Scientist: The target is the XisI protein from Spirosoma: MDTKITTYSAIVTQWLDEFVTRMNGGRSSEYELIADETHHHYQVIRTGWRKDVFEYNVVFHFQIKPTGKVWLLVNNTDILVTDDLIERGIPALDIVIGFLPEFMRSYSGFAVA

The starting antibody Fv, numbered sequentially along each chain, is: VH: EVQLVESGGGLVQPGGSLRLSCAASGFTSNIYLMSWVRQAPGKGLEWVATILDVVGRTYYLDSVKGRFTISRDSSKNTLYLQMNSLRAEDTAVYYCAPGLFDDEGYWGQGTLVTVSS VL: DIQMTQSPSSLSASVGDRVTITCKASQNIKNRLAWYQQKPGKAPKTLIYLASNLLTGVPSRFSGSGSGTDFTLTISSLQPEDFATYFCLQYHSTPYTFGQGTKVEIK

The two are predicted to dock like this:
């Protein structure tokens, strides 16, 4: 369980860090990875000013639960991030689409819980 | 106020194509599953296709697989059904049914597709 | 594929009668069953989801019950506006399948 959590944390963190790097393009820091390694929450946020408006968005939010399963809580993009995670070695049955109602998760091709 | 407006039906010859649209407005919550349901004249209801675009999954009735494509434009709140290689047995009223089986149980008025020589 | 069998196929009843319509699934579908009402020439209207949850605006004379394979729609006191065809739908797994319908006629 701890080895699974450590492995999946590394995969998720690396994917999110690569996303942040690509979106910032070497020019900005608008996208930031926020990681809580105690409770295994991993977010990417975007912050910035557009004229007089402060913009704040959670772009991604993953939680790795004590069972070792990776819960996708927020995906505010068009990217099918879970396909990328499978390609990097997280089995589909260890991923949960956490923002779906429970009965819909059986249609997702991922774990229900 | 929730509104659902289907369009794109009509008369077409066998082997032809049609694209159905369902414009949705007024929803206050996320609609994750969106579906098309059809009803042949004088017959019961038949599920056609469902999209769960947040994970890139589509599901089809076996008789329409490879001929029909369901898609969604979330920025415009529009559901589509591209229907190719149409057959006489595809003749039906087609309903847009976002939230087909949850507390968002809205149905459109239907659009008639007639496939006839 | 999961087959849904409705009983009866049709019925005639008087205003005020208690009407019961059943739907049987060929496999365990838990509570993933919905009920719809369709009047002639109109789009279907959702009545119930998750076997027993009434949609907002549906009269309280309608109720749903059951789980697993056997499900029931009950109209406690039939009204003239309840003349319609009623369908069940399972959404436990694809392909989603409707029952064949039950036509309710008012005497």
């Amino acid at each position: 369980m701890d080895t699974k959590i450590t492995t999946y944390s590394a995969i998720v963190t690396q994917w999110l860090d690569e996303f942040v790097t690509r979106m910032n393009g070497g020019r900005s820091s608008e996208y930031e990875l926020i990681a809580d390694e105690t409770h295994h929450h991993y977010q990417v946020i975007r912050t910035g000013w557009r004229k007089d408006v402060f913009e704040y968005n959670v772009v991604f939010h993953f939680q790795i639960k004590p069972t070792g399963k990776v819960w996708l809580l927020v995906n505010n993009t068009d990217i099918l991030v879970t396909d990328d995670l499978i390609e990097r070695g997280i089995p589909a049955l260890d991923i949960v689409i956490g923002f779906l109602p429970e009965f819909m998760r059986s249609y997702s091709g991922f774990a229900v819980a | 106020e929730v509104q659902l407006v289907e369009s794109g039906g009509g008369l077409v010859q066998p082997g032809g194509s049609l694209r159905l649209s369902c414009a949705a407005s007024g929803f206050t919550s996320n609609i994750y599953l969106m579906s098309w349901v059809r009803q042949a004249p004088g017959k019961g209801l038949e599920w056609v296709a469902t999209i769960l675009d947040v994970v890139g999954r589509t599901y089809y009735l076996d008789s329409v697989k490879g001929r029909f494509t369901i898609s969604r434009d979330s920025s415009k709140n529009t559901l589509y059904l591209q229907m190719n290689s149409l057959r006489a047995e595809d003749t039906a009223v087609y309903y847009c049914a976002p939230g087909l089986f949850d507390d968002e149980g809205y149905w459109g008025q239907g659009t008639l597709v007639t496939v006839s020589s | 594929d999961i087959q849904m069998t409705q009983s009866p196929s049709s019925l005639s009843a008087s205003v005020g009668d208690r009407v019961t319509i059943t739907c049987k699934a060929s496999q365990n579908i838990k509570n993933r069953l919905a009920w719809y009402q369709q009047k002639p020439g109109k789009a279907p209207k959702t009545l119930i989801y998750l076997a027993s949850n009434l949609l907002t605006g549906v009269p309280s004379r309608f109720s749903g019950s059951g789980s697993g394979t056997d499900f029931t729609l009950t109209i406690s006191s039939l009204q003239p506006e309840d003349f319609a065809t009623y369908f069940c739908l399972q959404y436990h797994s694809t392909p989603y399948t409707f029952g064949q319908g039950t036509k309710v006629e008012i005497k």

Colleague: All structures and effects here come from computation, with none measured by experiment.

Scientist: What does heavy-chain G56L do in CDR-H2?

Colleague: Predicted affinity holds about level, so the starting design stays as the template. Glycine only grazes target Leu80, while leucine packs against it to no evident benefit.

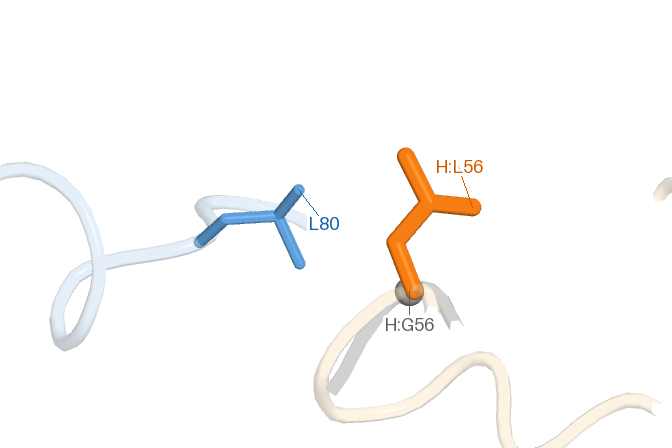
Heavy-chain G56L beside target Leu80, with the old side chain gray, the new one orange and target residues blue. Only one of the repeated predictions is pictured each time, with dashes for its possible hydrogen bonds; the text follows the consensus of the predictions, so the two can differ.

Scientist: And heavy-chain Y32R with L52A?

Colleague: That scores far below the template. Tyr32 in CDR-H1 lies against target Phe99, Leu100, Pro101 and Met104, and Leu52 in CDR-H2 against target Leu100, Tyr107 and Ser108. The mutant cannot be placed reliably, but adding charge and removing bulk could both hurt on this mostly nonpolar surface.

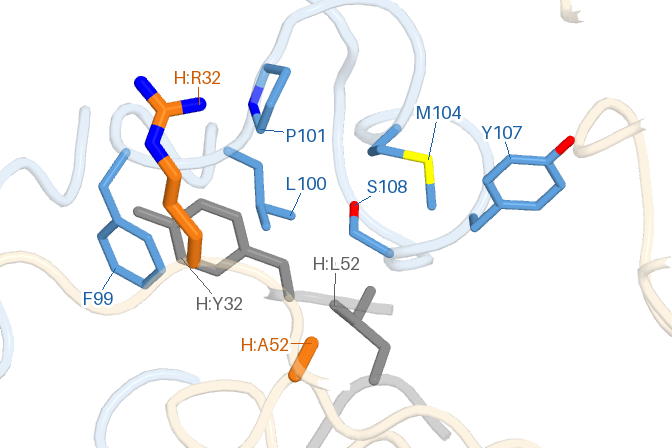
Heavy-chain Y32R and L52A with target Phe99, Leu100, Met104 and Tyr107.

Scientist: What about heavy-chain V54F with light-chain Y96P?

Colleague: Predicted affinity falls. Phenylalanine keeps valine's contact with target Phe99 and also reaches Asn75. In CDR-L3, proline still touches target Tyr107, as heavy-chain Phe101 now does. These contacts don't explain the decline.

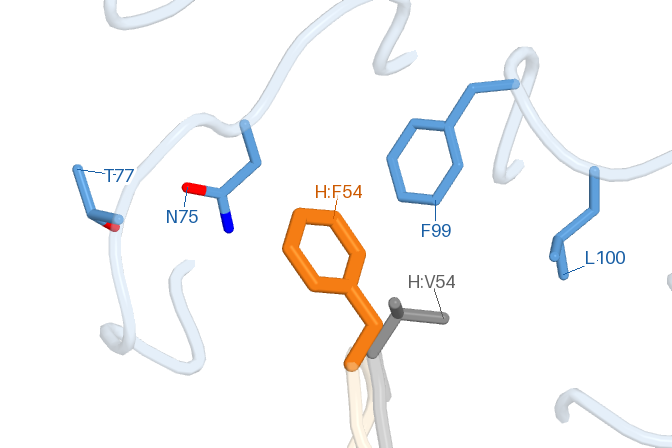
Heavy-chain V54F near target Asn75 and Phe99.

Scientist: How do heavy-chain L52V and V54I fare?

Colleague: The design is expected to be a much weaker binder, and its pose is uncertain. Both side chains remain aliphatic, so shape may matter where the originals meet target Phe99, Leu100, Tyr107 and Ser108.

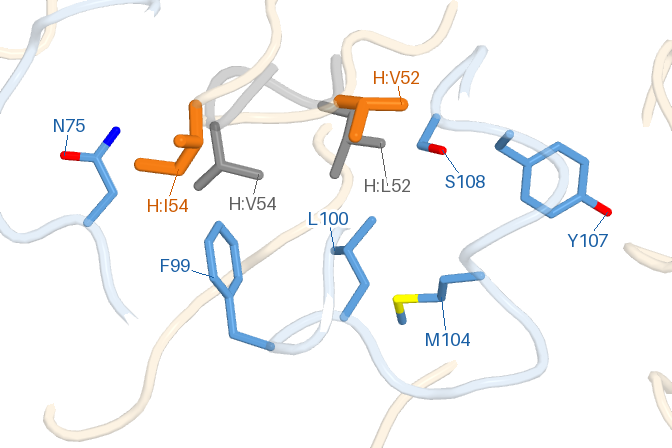
Heavy-chain L52V and V54I with target Phe99, Leu100 and Tyr107.

Scientist: Suppose heavy-chain L52Y and R57Y come with light-chain H92L?

Colleague: Predicted affinity falls steeply, with no dependable pose. In the template, Arg57 hydrogen-bonds to the backbone of target Ser108, and His92 just brushes target Ser106 and Tyr107. Replacing the arginine or enlarging the well-packed Leu52 might be responsible, but no mutation is isolated.

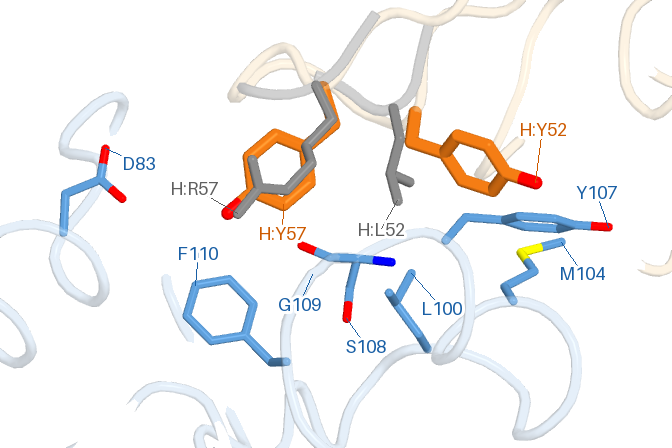
Heavy-chain R57Y and L52Y laid onto the template's pose, near target Leu100, Tyr107 and Ser108.

Scientist: What does light-chain Y91F do?

Colleague: It scores above the template and takes its place. Either ring packs against target Phe103 while the residue's backbone hydrogen-bonds to target Tyr107. The lost hydroxyl seems dispensable, though the unchanged contacts leave the gain unexplained.

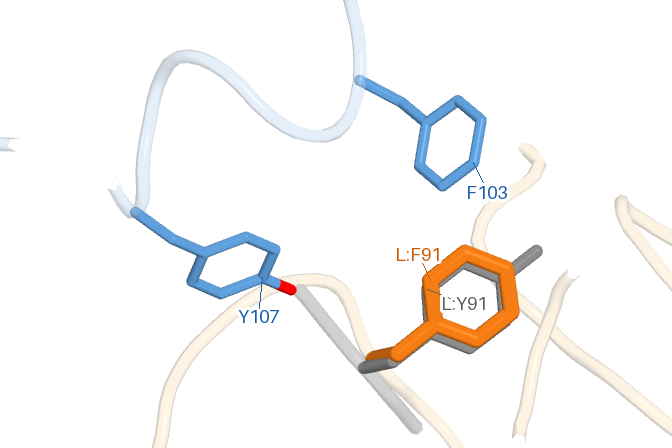
Light-chain Y91F with target Phe103 and Tyr107.

Scientist: And heavy-chain V55I with R57H?

Colleague: That design scores far below the template. Val55 nestles against target Ile97, Ser108 and Phe110, and Arg57 here rests on target Ser108 and Gly109. A bulkier isoleucine or shorter histidine may fit poorly, but there is no trustworthy pose to check.

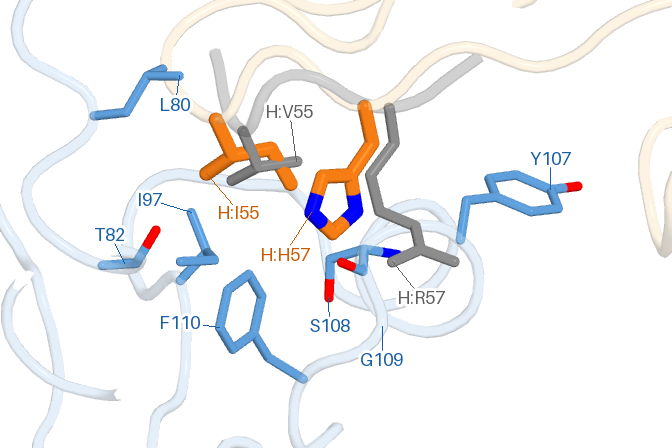
Heavy-chain V55I and R57H near target Ile97, Ser108, Gly109 and Phe110.

Scientist: What about heavy-chain L52Y with light-chain S93M and T94R?

Colleague: Predicted affinity falls sharply. Tyr52 keeps leucine's contacts and hydrogen-bonds to the backbone of target Met104. Arg94 swaps threonine's packing on target Tyr107 for a bond to its backbone, while Met93 loses serine's faint touch there. Heavy-chain Arg57 gains a salt bridge to target Asp83, and heavy-chain Phe101 and light-chain Phe91 reach target Tyr107. However, heavy-chain Leu33 leaves that tyrosine, and heavy-chain Val55 and Arg57 leave target Ser108. The new contacts apparently cannot replace the original packing.

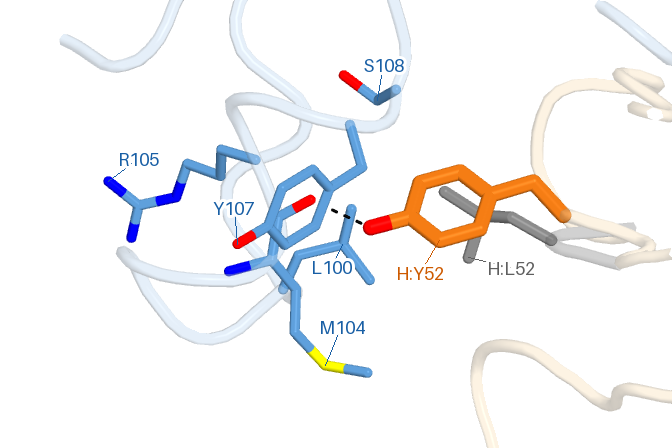
Heavy-chain L52Y among target Leu100, Met104, Tyr107 and Ser108.

Scientist: How about light-chain F91Y with Y96E?

Colleague: This is expected to be a stronger binder and becomes the template. Glu96 packs against target Tyr107 as tyrosine does and adds a hydrogen bond, plausibly accepting it from the hydroxyl. Heavy-chain Thr50 also meets that ring. Position 91 reverts with its contacts intact, so Y96E is the only difference from the start and the likely source of the gain.

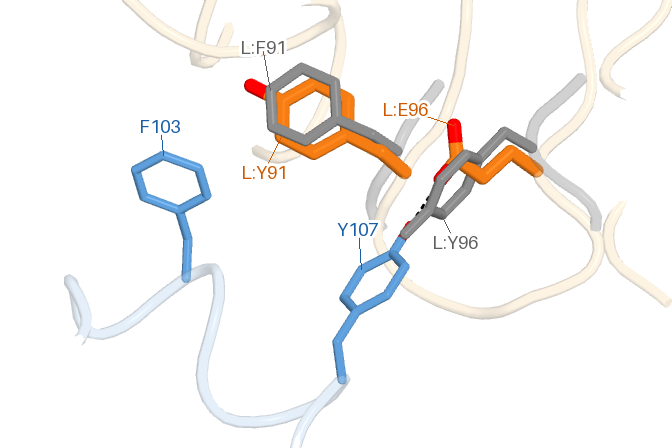
Light-chain F91Y and Y96E with target Phe103 and Tyr107.

Scientist: What comes of heavy-chain Y32M, L52S and F101M?

Colleague: They score far below the template, leaving the pose unresolved. Aromatic rings disappear from beside target Phe99 and Phe103, and a small polar serine replaces the leucine against target Leu100 and Tyr107. Any of these could cost hydrophobic packing.

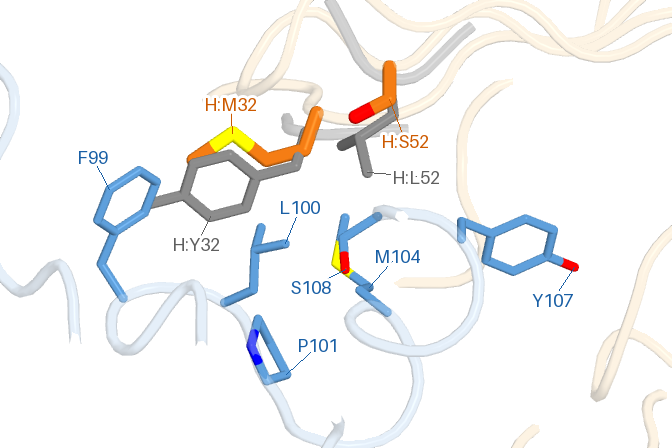
Heavy-chain Y32M and L52S with target Phe99, Leu100, Met104 and Tyr107.

Scientist: And light-chain Y91F, H92Y and P95T?

Colleague: Predicted affinity rises, and all three enter the template. Position 91 loses its backbone hydrogen bond and now only skims target Phe103 and Tyr107. Position 92 still grazes target Ser106, and 95 has no lasting contact either way. The contacts don't account for the gain; replacing proline might let CDR-L3 settle differently.

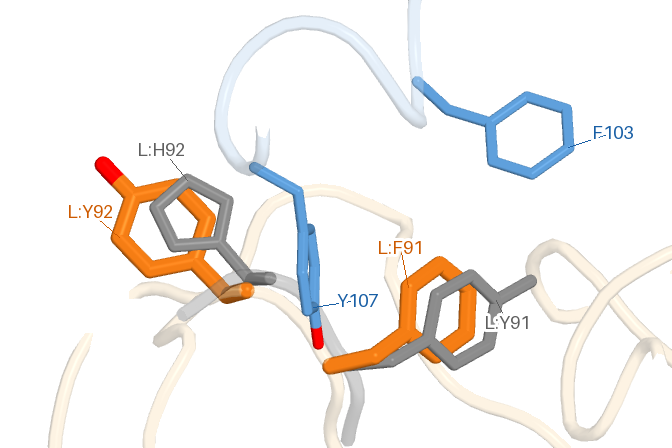
Light-chain Y91F and H92Y near target Phe103 and Tyr107.

Scientist: What does light-chain E96W do?

Colleague: It scores below the template. Tryptophan lies against target Tyr107 without glutamate's hydrogen bond. Heavy-chain Thr50 and light-chain Thr94 lose contact with that tyrosine, although light-chain Phe91 regains its backbone bond. The large ring may disturb the fit around it.

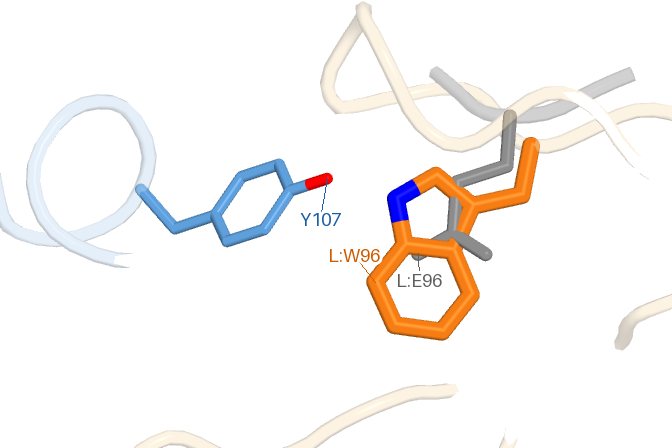
Light-chain E96W beside target Tyr107.

Scientist: And heavy-chain D53N?

Colleague: A weaker binder is expected. Aspartate and asparagine both scarcely reach target Leu80, so direct contacts offer no explanation. The charge might help shape CDR-H2.

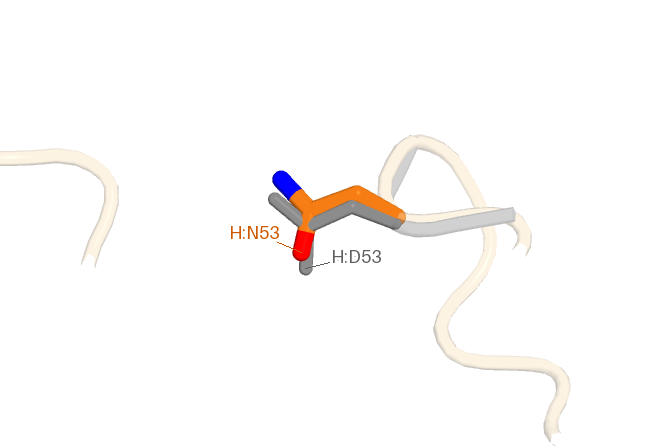
Heavy-chain D53N, with no target residue near enough to draw.

Scientist: Suppose heavy-chain F101Y joins light-chain T95P and E96Y?

Colleague: Predicted affinity falls a long way. In CDR-H3, Tyr101 keeps target Phe103 but loses target Tyr107, which heavy-chain Thr50 also leaves. Position 95 stays out of contact. Tyr96 still packs and hydrogen-bonds with target Tyr107, and light-chain Phe91 adds a backbone bond, suggesting that hydrogen bonds there are insufficient without the surrounding packing.

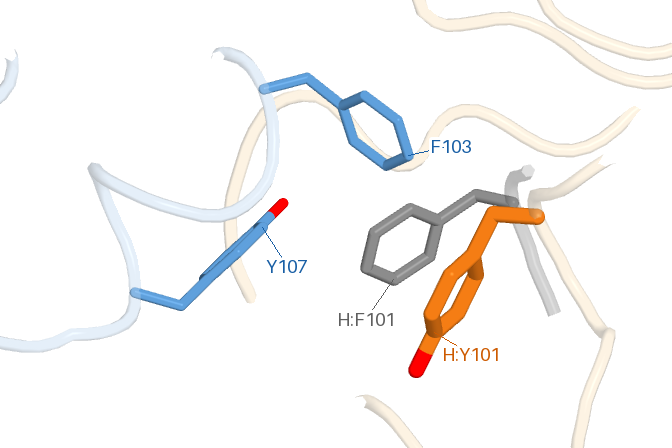
Heavy-chain F101Y with target Phe103 and Tyr107.

Scientist: What about light-chain L50S in CDR-L2?

Colleague: The design scores below the template. Leucine rests against target Phe103, whereas serine makes no stable contact, so that nonpolar packing probably contributes.

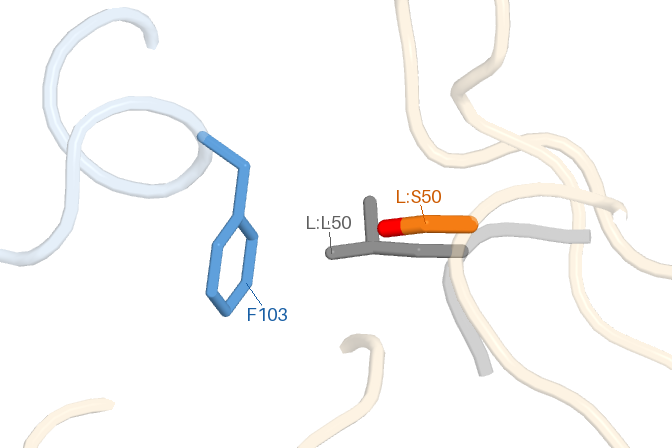
Light-chain L50S beside target Phe103.

Scientist: And heavy-chain Y32F and Y59G with light-chain L50T?

Colleague: That is expected to be a far weaker binder. Phe32 retains tyrosine's contacts, and Thr50 still meets target Phe103. Gly59, however, gives up both packing on target Tyr107 and a hydrogen bond to its backbone, and heavy-chain Phe101 loses that residue too. Y59G is the likeliest cause, though it isn't isolated.

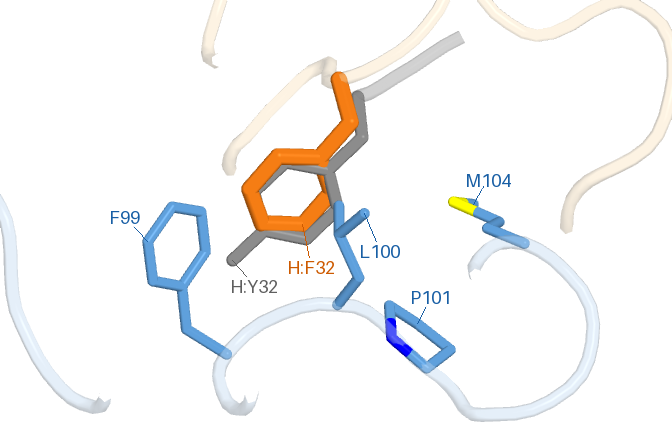
Heavy-chain Y32F with target Phe99, Leu100, Pro101 and Met104.

Scientist: How does light-chain R32Y fare in CDR-L1?

Colleague: It scores about level with the template, which is kept. Both side chains lie against target Phe103. The starting design's salt bridge from this arginine to target Glu102 is already absent, which may be why the charge is expendable.

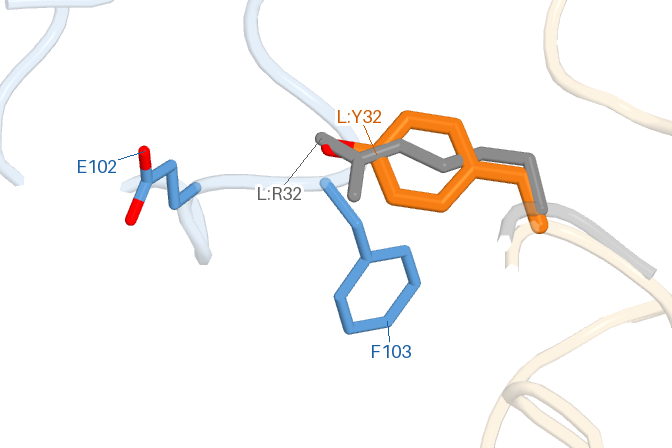
Light-chain R32Y near target Glu102 and Phe103.

Scientist: What about light-chain L50P with Y92H?

Colleague: Predicted affinity falls. Proline loses leucine's contact with target Phe103, while either residue at 92 merely brushes target Ser106. The parallel with L50S points to position 50, without excluding 92.

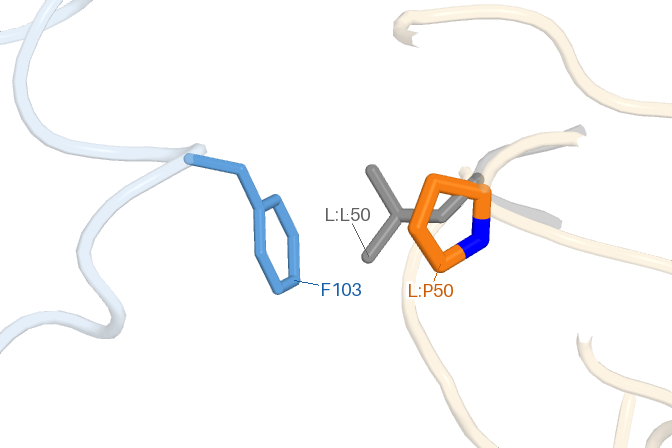
Light-chain L50P beside target Phe103.

Scientist: Which design comes out best overall?

Colleague: The template carrying light-chain Y91F, H92Y, P95T and Y96E, with the heavy chain unchanged. It scores far above the start and has a confidently predicted interface: VH: EVQLVESGGGLVQPGGSLRLSCAASGFTSNIYLMSWVRQAPGKGLEWVATILDVVGRTYYLDSVKGRFTISRDSSKNTLYLQMNSLRAEDTAVYYCAPGLFDDEGYWGQGTLVTVSS VL: DIQMTQSPSSLSASVGDRVTITCKASQNIKNRLAWYQQKPGKAPKTLIYLASNLLTGVPSRFSGSGSGTDFTLTISSLQPEDFATYFCLQFYSTTETFGQGTKVEIK

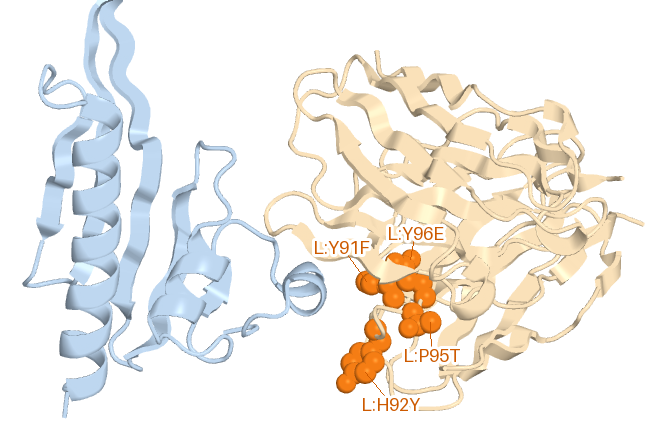
The final complex, with the target pale blue, the binder pale orange and side chains differing from the start as orange spheres.

Scientist: So what does this target want from a binder?

Colleague: The predictions favor close packing around target Tyr107, from heavy-chain Leu33, Thr50, Leu52, Tyr59 and Phe101 and light-chain Thr94. They also favor hydrogen bonds to it from heavy-chain Tyr59 and light-chain Glu96, where glutamate outperforms tyrosine and tryptophan.

Nearby, they favor an aromatic ring at heavy-chain 32 over target Phe99, Leu100, Pro101 and Met104, and nonpolar heavy-chain Phe101 and light-chain Leu50 against target Phe103. CDR-H2 does best keeping Asp53, compact valines at 54 and 55, and Arg57 against target Ser108, though much of that evidence comes from combined mutations.

They argue against replacing heavy-chain Leu52, since every design that does so scores far lower, always alongside other mutations. They also disfavor shortening light-chain Leu50 and trading established packing for extra polar bonds. Heavy-chain 56 and light-chain 32 tolerate the changes tried, while every predicted gain comes from CDR-L3.